# Substitutions in a minibinder against Mytilus fibrinogen-like protein 1

The target is fibrinogen-like protein 1 from Mytilus.

Target sequence: MTTDGGRWTVLVRRMDGSENFNKNWVEYENGFGDLNREFWLGNKYLNILTSTGKTTEMRVDIENFKGEKKYAKYSTFKVGDAASKYTLTLGGFSGNVADGLAHHNNNKFSTPDQDNDNNQNHCATSGQRLGAGWWFNSCDSACFTLSYANNKEGLTGESLIQWEVWGGSGFSLKYAAMMIRRV

Starting binder sequence: MSEEDAIEEFMKLFAEFQRFMRNGNDRREREKLIEILEALLEILDDEDDDDDDVKALKEMLRAMLKELKNQ

Predicted starting complex, target first:
């Protein structure tokens, strides 16, 4: 069984552009969206579920508009508490696509109303981005909370959900999910 | 029930909830899941003065119940 649907907990899913990810800090903390379609679980829950004594692994599933599918896995995944600004910690990368999250490791979470990134400009709202919450560095090489390709006229590349090391900046995703499991 | 056990049971139930919401439409399965979620919530509610982690788990259990009961 390639996925044990009863064992993986999905944290974020993109599939159709039905949910607006231009949300502020409190919304990203509490979670939003439709658990049946597109959603963000909530940073407070990401912290709780990854801060126990057991190791948590994380899996990424991505699909492009050509129907090609890739995955990435991280043998360790942790999201820090609110005081840490929900800092992301990753380790043990594997997969059939290059590591798109390496640039994001050890970075704080940022939203349109709270800039915690490493850029002079506010990554969450700068350039052609229409607002997102993510572990921005300066700025991103992967981001699942940007706009979906078919819901914003004139958006390309960096404004869209992406895994840049797969297909480059003019390439967007039809499906993206992050999910966790305890080991 | 220890806090570690509560987190473990929550993760199992949340995974079942997500699978049901994706694929399930069986009324008996929904009612069973509601009963199990309510039982866990009741156990955790008996732990007065819970820390922030347990409070957040209870909030998510209530949200899951709301989704199931709105069907």
């Amino acid at each position: 069984m390639t996925t044990d649907g009863g064992r993986w907990t999905v944290l974020v899913r993109r599939m159709d552009g039905s949910e607006n990810f231009n949300k502020n800090w409190v919304e990203y903390e509490n979670g939003f969206g439709d658990l049946n379609r597109e959603f963000w679980l909530g940073n407070k829950y990401l912290n709780i579920l990854t801060s126990t004594g057991k190791t948590t692994e994380m899996r990424v599933d991505i699909e492009n508009f050509k129907g090609e599918k890739k995955y990435a896995k991280y043998s360790t995944f942790k999201v820090g508490d609110a005081a840490s600004k929900y800092t992301l910690t990753l380790g043990g990368f594997s997969g059939n696509v290059a590591d798109g999250l390496a640039h994001h490791n050890n970075n704080k979470f940022s939203t349109p109303d709270q800039d915690n990134d490493n850029n002079q400009n506010h990554c969450a709202t700068s350039g052609q981005r229409l607002g997102a919450g993510w572990w921005f560095n300066s700025c991103d090489s992967a981001c699942f909370t940007l706009s979906y390709a078919n819901n914003k006229e004139g958006l390309t590349g960096e404004s869209l959900i992406q895994w840049e090391v797969w297909g480059g900046s003019g390439f967007s995703l039809k499906y993206a999910a992050m999910m966790i499991r305890r080991v | 029930m220890s806090e570690e056990d509560a987190i473990e049971e929550f993760m199992k139930l949340f995974a079942e909830f997500q699978r049901f919401m994706r694929n399930g439409n069986d009324r008996r399965e929904r009612e069973k899941l509601i009963e199990i979620l309510e039982a866990l919530l009741e156990i955790l509610d008996d732990e007065d003065d819970d820390d922030d982690d347990v409070k957040a788990l209870k909030e998510m259990l209530r949200a899951m119940l709301k989704e199931l009961k709105n069907q």

Every structure and every effect on binding described here is a computer prediction, not a measurement.

## Trial 1: Q18F and E59D

Binder Q18 lies against target T9 and V10, hydrogen-bonding to the V10 backbone, while binder E59 forms a salt bridge with target K44. What follows from Q18F with E59D?

Prediction: The modelled interface holds about level, and the starting design remains the incumbent. Phenylalanine cannot make that side-chain hydrogen bond, and aspartate has less reach, but the variant's placement is too uncertain to show either effect.

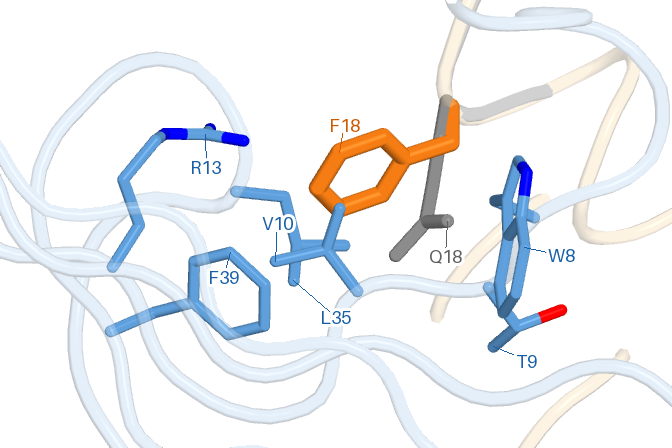
Q18F laid onto the earlier pose near target T9 and V10, with the old side chain gray, the new one orange and target residues blue. In every panel, a dashed line is a polar contact in that particular model; the text goes by what most predictions agree on, which may be fewer bonds.

## Trial 2: E4Q and E8Q

In the binder's first helix, E4 pairs with target R182, and E8 with both K54 and R182. What happens when both become glutamine?

Prediction: The modelled interface deteriorates, and no reliable pose emerges. Glutamine keeps the size but drops the charge, suggesting that this basic patch favors at least one acidic partner.

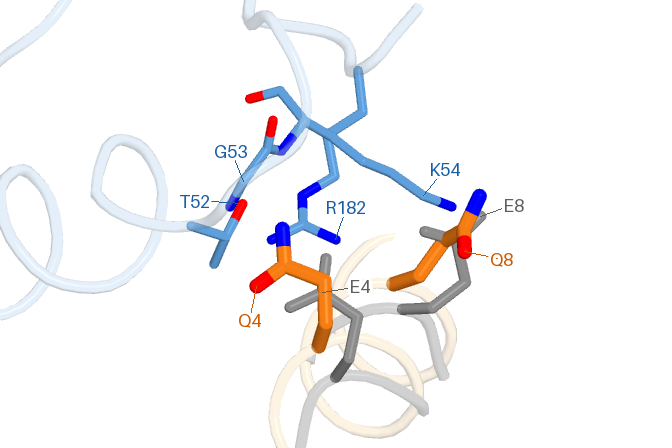
E4Q and E8Q laid onto the earlier pose, beside target K54 and R182.

## Trial 3: E4A and D49P

Binder E4 has its salt bridge to target R182, whereas binder D49 sits in a loop without lasting target contact. How does E4A with D49P fare?

Prediction: This pair makes the modelled interface deteriorate, leaving the placement unclear. Losing the salt bridge is a plausible cause, though proline could also distort the loop.

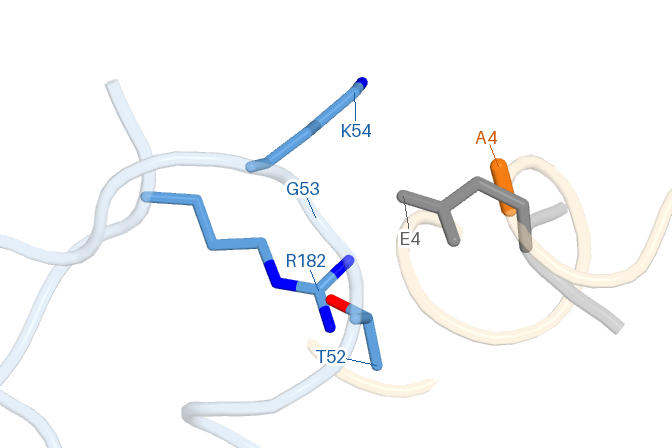
E4A with target T52, G53, K54 and R182.

## Trial 4: I7V and M11I

On the first helix, binder I7 rests on target T52 and R182, and binder M11 on L49, I180 and R182. What do I7V and M11I do together?

Prediction: The modelled interface improves greatly, and this variant becomes the incumbent. V7 now meets target L49, while I11 retains the methionine's partners and adds a backbone hydrogen bond to target T9. Compact, branched side chains may let the helix sit more snugly, although neither substitution can be credited alone.

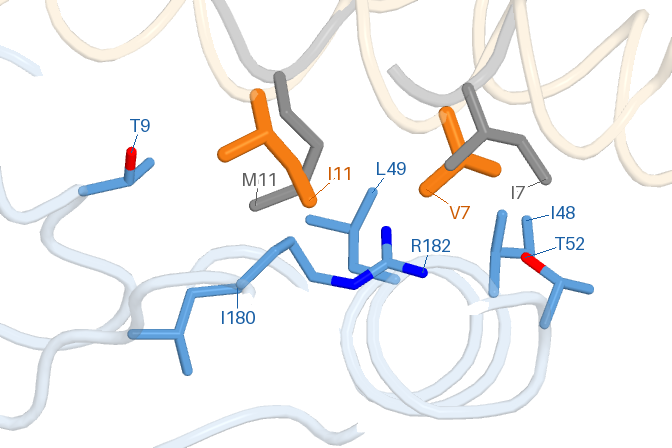
M11I and I7V among target T9, L49, T52, I180 and R182.

## Trial 5: E4R and D53R

In the incumbent, binder E4 hydrogen-bonds to target T52 and the G53 backbone and pairs with R182. Binder D53, in the third helix, leans on target I48. What if both become arginine?

Prediction: The modelled interface deteriorates. R4 only grazes target T52 and K54, while R53 stays against I48 and hydrogen-bonds to its backbone. The binder shifts, losing V7's contact with target L49, I11's bond to T9 and L57's contact with I48. Reversing the charge beside target R182 probably contributes.

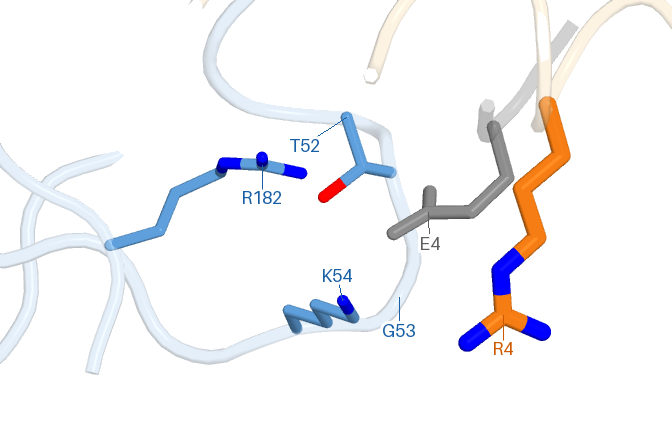
E4R with target T52, G53, K54 and R182.

## Trial 6: E8L

Binder E8 forms a salt bridge with target R182. What is the effect of a leucine here?

Prediction: A large deterioration of the modelled interface follows, with no dependable pose. This lone substitution suggests that a hydrophobic side chain cannot stand in for the acid facing the basic patch.

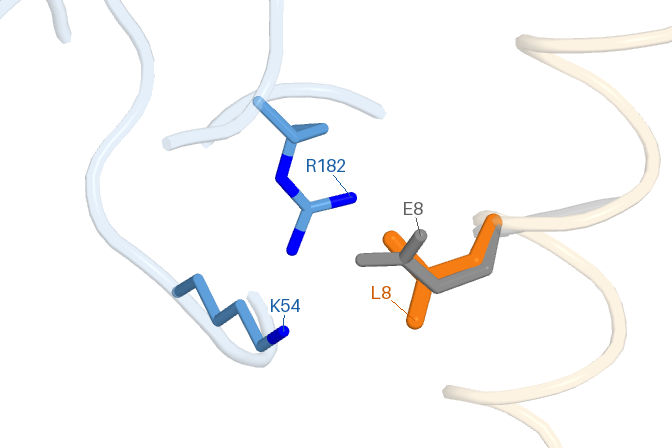
E8L laid onto the earlier pose, near target K54 and R182.

## Trial 7: E67D

Binder E67, late in the third helix, lies near the similarly charged target D34. What does shortening it to aspartate do?

Prediction: The modelled interface deteriorates sharply, and the binder's position becomes uncertain. The contacts do not explain this, though aspartate's weaker preference for helices might play a part.

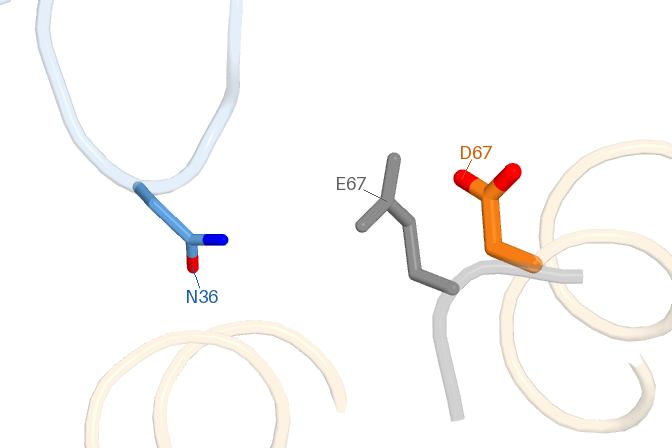
E67D with target N36.

## Trial 8: F10L

Binder F10 presses against target L49 from the first helix. How does the design respond to F10L?

Prediction: The modelled interface deteriorates severely, with no trustworthy placement. Leucine is still hydrophobic, so the ring's greater size or flat shape probably matters, either against target L49 or within the binder's core.

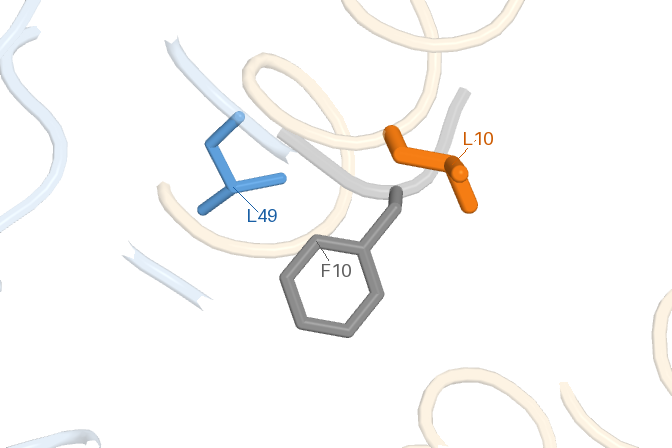
F10L laid onto the earlier pose, beside target L49.

## Trial 9: A56Y and L57I

In the third helix, binder A56 nestles against target K44 and Y45, with a backbone hydrogen bond to Y45, and binder L57 touches I48. What comes of A56Y with L57I?

Prediction: Together they make the modelled interface deteriorate greatly, and no clear pose is found. Tyrosine may be too bulky for alanine's place, but isoleucine's different branching could also contribute.

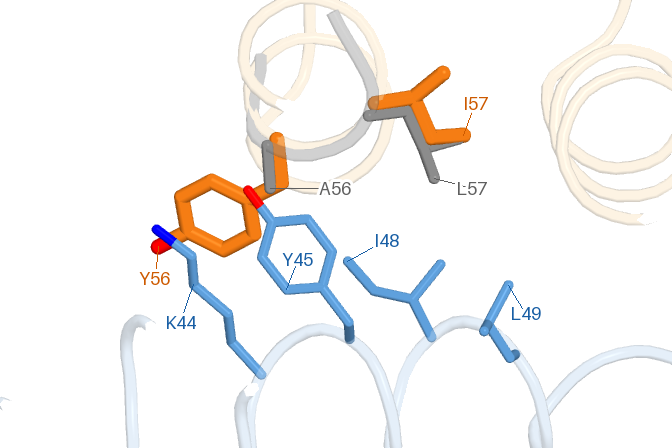
A56Y and L57I with target K44, Y45, I48 and L49.

## Trial 10: V7I and E16R

Binder V7 contacts target L49, and binder E16 forms a salt bridge with target R7. What results from V7I with E16R?

Prediction: The modelled interface deteriorates by a wide margin. Binder I7 reaches target I48, L49 and T52, while R16 has no persistent partner. Trading the salt bridge for a like charge may be responsible, or isoleucine may fit less well despite its broader contact.

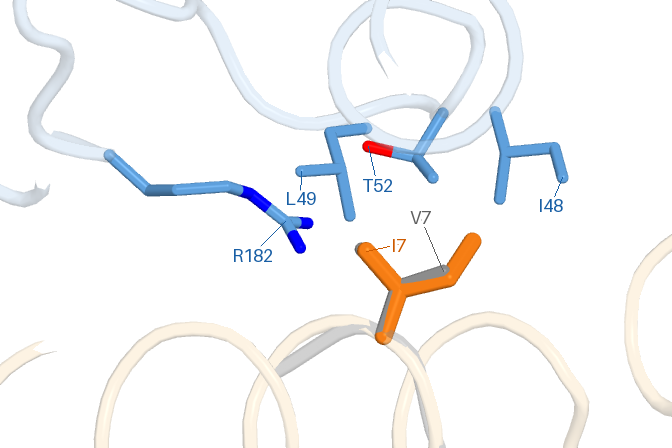
V7I with target I48, L49, T52 and R182.

## Trial 11: E59P

Binder E59 pairs with target K44 from within the third helix. What does proline do at this position?

Prediction: Here the modelled interface deteriorates. P59 merely brushes target Y45, binder A56 loses its packing against K44 and Y45, and binder L57 leaves I48. Proline removes the charge and tends to disrupt helices, which could explain why its neighbors suffer too.

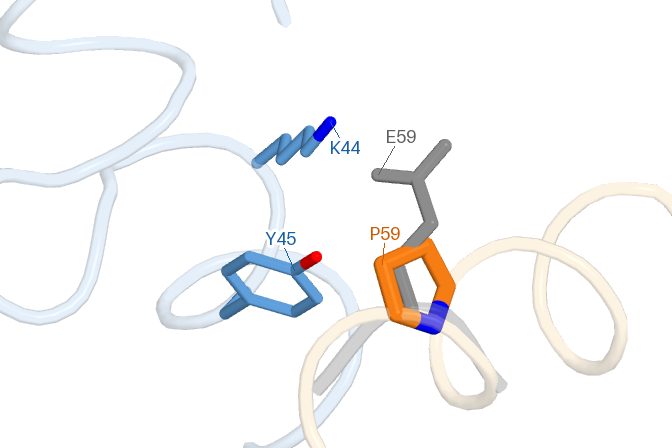
E59P with target K44 and Y45.

## Trial 12: E4K

Binder E4 engages target T52, the G53 backbone and R182. What happens with E4K alone?

Prediction: The deterioration of the modelled interface is large, and the pose is unresolved. Lysine cannot accept glutamate's hydrogen bonds and probably repels target R182. Every variant lacking this acid has fared worse, and this trial isolates the position.

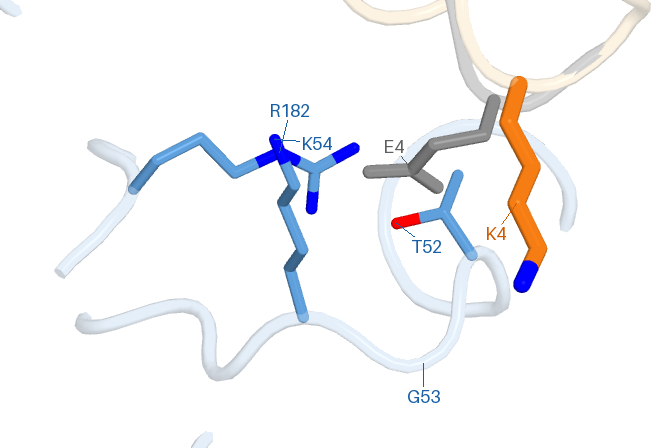
E4K with target T52, G53, K54 and R182.

## Trial 13: R22A

Binder R22, on the first helix, sits near target R13, another positive charge. What does trimming it to alanine do?

Prediction: The modelled interface improves, so R22A joins the incumbent. A22 makes no lasting target contact. The gain likely comes from relieving repulsion with a residue that also suits a helix.

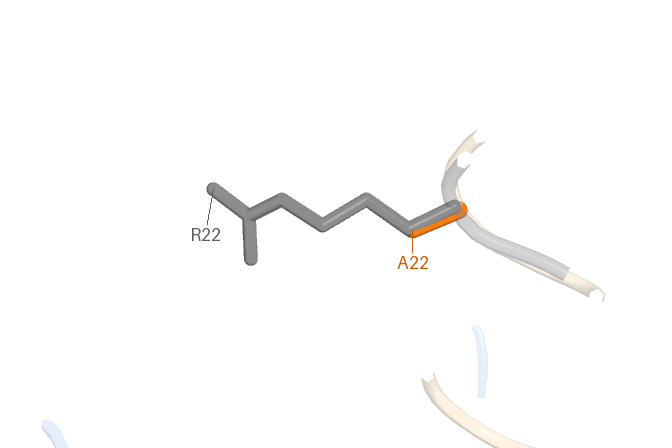
R22A, with no target residue close enough to be drawn.

## Trial 14: A56M

Binder A56 fits against target K44 and Y45, its backbone hydrogen-bonded to Y45. How does methionine fare there?

Prediction: With this substitution the modelled interface deteriorates heavily. M56 lies instead against target I48, L49, T52 and R182, implying that the binder has moved. Consistent with the tyrosine variant, the original site seems to have room only for a small side chain.

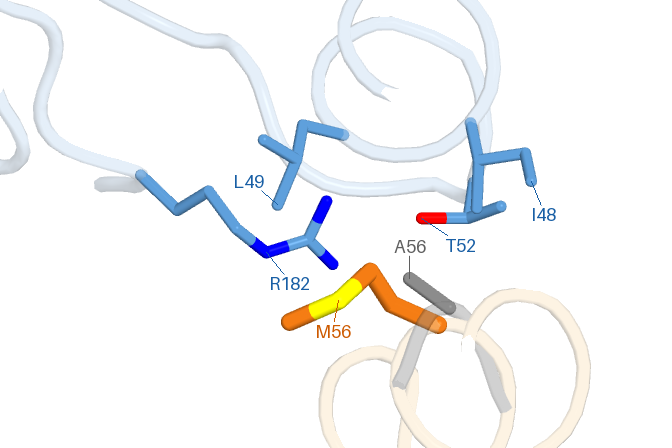
A56M near target I48, L49, T52 and R182, with the old binder laid onto the new pose.

## Trial 15: E8R and L57W

Binder E8 now pairs with target K54, while binder L57 rests on target I48. What follows from E8R with L57W?

Prediction: The modelled interface deteriorates drastically. The binder adopts another pose, in which neither new residue keeps a hold on the target. Charge reversal at the basic patch, tryptophan's bulk, or both could be the cause.

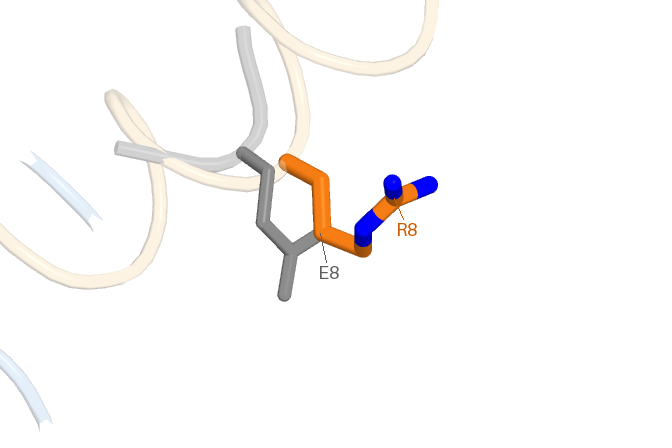
E8R with the old binder laid onto the new pose and no target residue near enough to draw.

## Trial 16: E8D and A15T

Binder E8 has its salt bridge to target K54, and binder A15 touches target T9. What do E8D and A15T do together?

Prediction: An improvement in the modelled interface makes this variant the incumbent. D8 lies against target K54 and pairs with both K54 and R182, while T15 contacts target R7 and hydrogen-bonds to T9. Binder I11 gives up its bond to T9 and its contact with I180. Unlike the other replacements at position 8, aspartate keeps the charge, and threonine adds a hydroxyl; either or both may account for the gain.

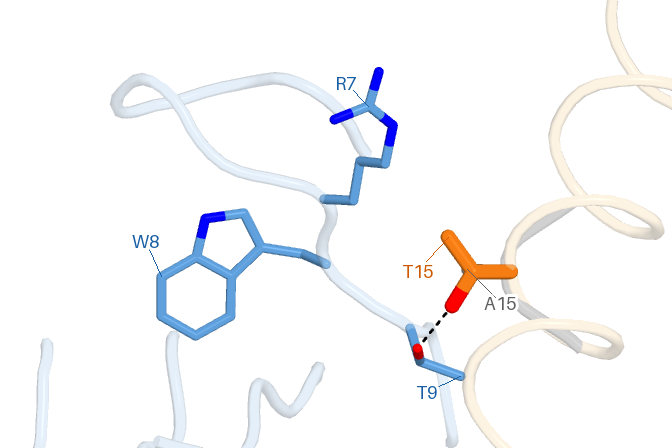
A15T with target R7, W8 and T9.

## Trial 17: R19Q

Binder R19, on the first helix, has no regular contact with the target. What is the effect of glutamine here?

Prediction: The modelled interface is essentially unchanged in quality, and the incumbent stays. Q19 hydrogen-bonds to target R7, but such a bond may gain little over one to water.

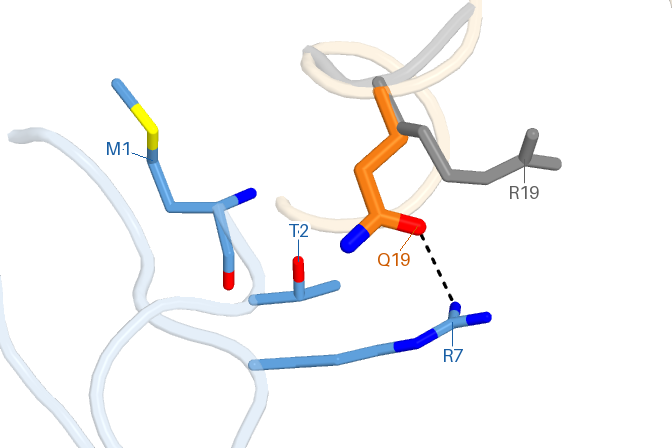
R19Q with target M1, T2 and R7.

## What the target wants from a binder

The best design comes from trial 16 and carries I7V, E8D, M11I, A15T and R22A. Its modelled interface is greatly improved over the start and is predicted with confidence.

Final binder sequence: MSEEDAVDEFIKLFTEFQRFMANGNDRREREKLIEILEALLEILDDEDDDDDDVKALKEMLRAMLKELKNQ

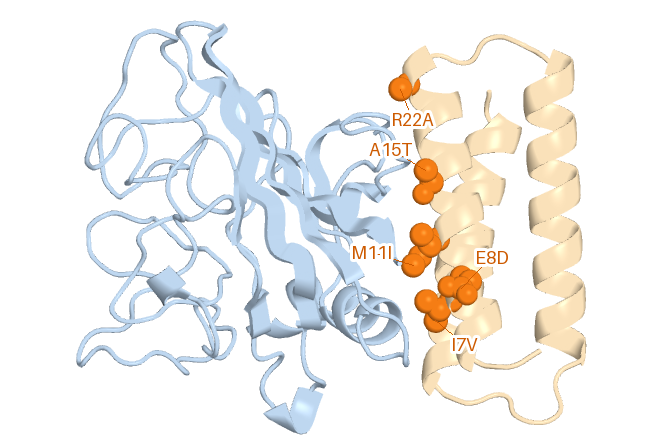
The final complex, with the target pale blue, the binder pale orange and side chains that differ from the start as orange spheres.

The predictions favor acids at binder positions 4 and 8, facing the basic patch of target K54 and R182. Beside them, they favor compact V7 and I11, tested as a pair, and aromatic F10, all against target L49.

Further along the first helix, binder T15 and Q18 offer hydrogen bonds to target T9 and the V10 backbone, though neither is tested alone. Binder F14, F17 and M60 cover target L35, and M21 meets N36, but these positions are never varied.

On the third helix, the predictions favor a small residue at binder position 56 against target K44 and Y45, with D53 and L57 retained against I48 and an acid at 59 facing K44. They disfavor bulk at 56, proline at 59, neutral or positive residues at 4 and 8, arginine at 22 near target R13 and, for unclear reasons, aspartate at 67.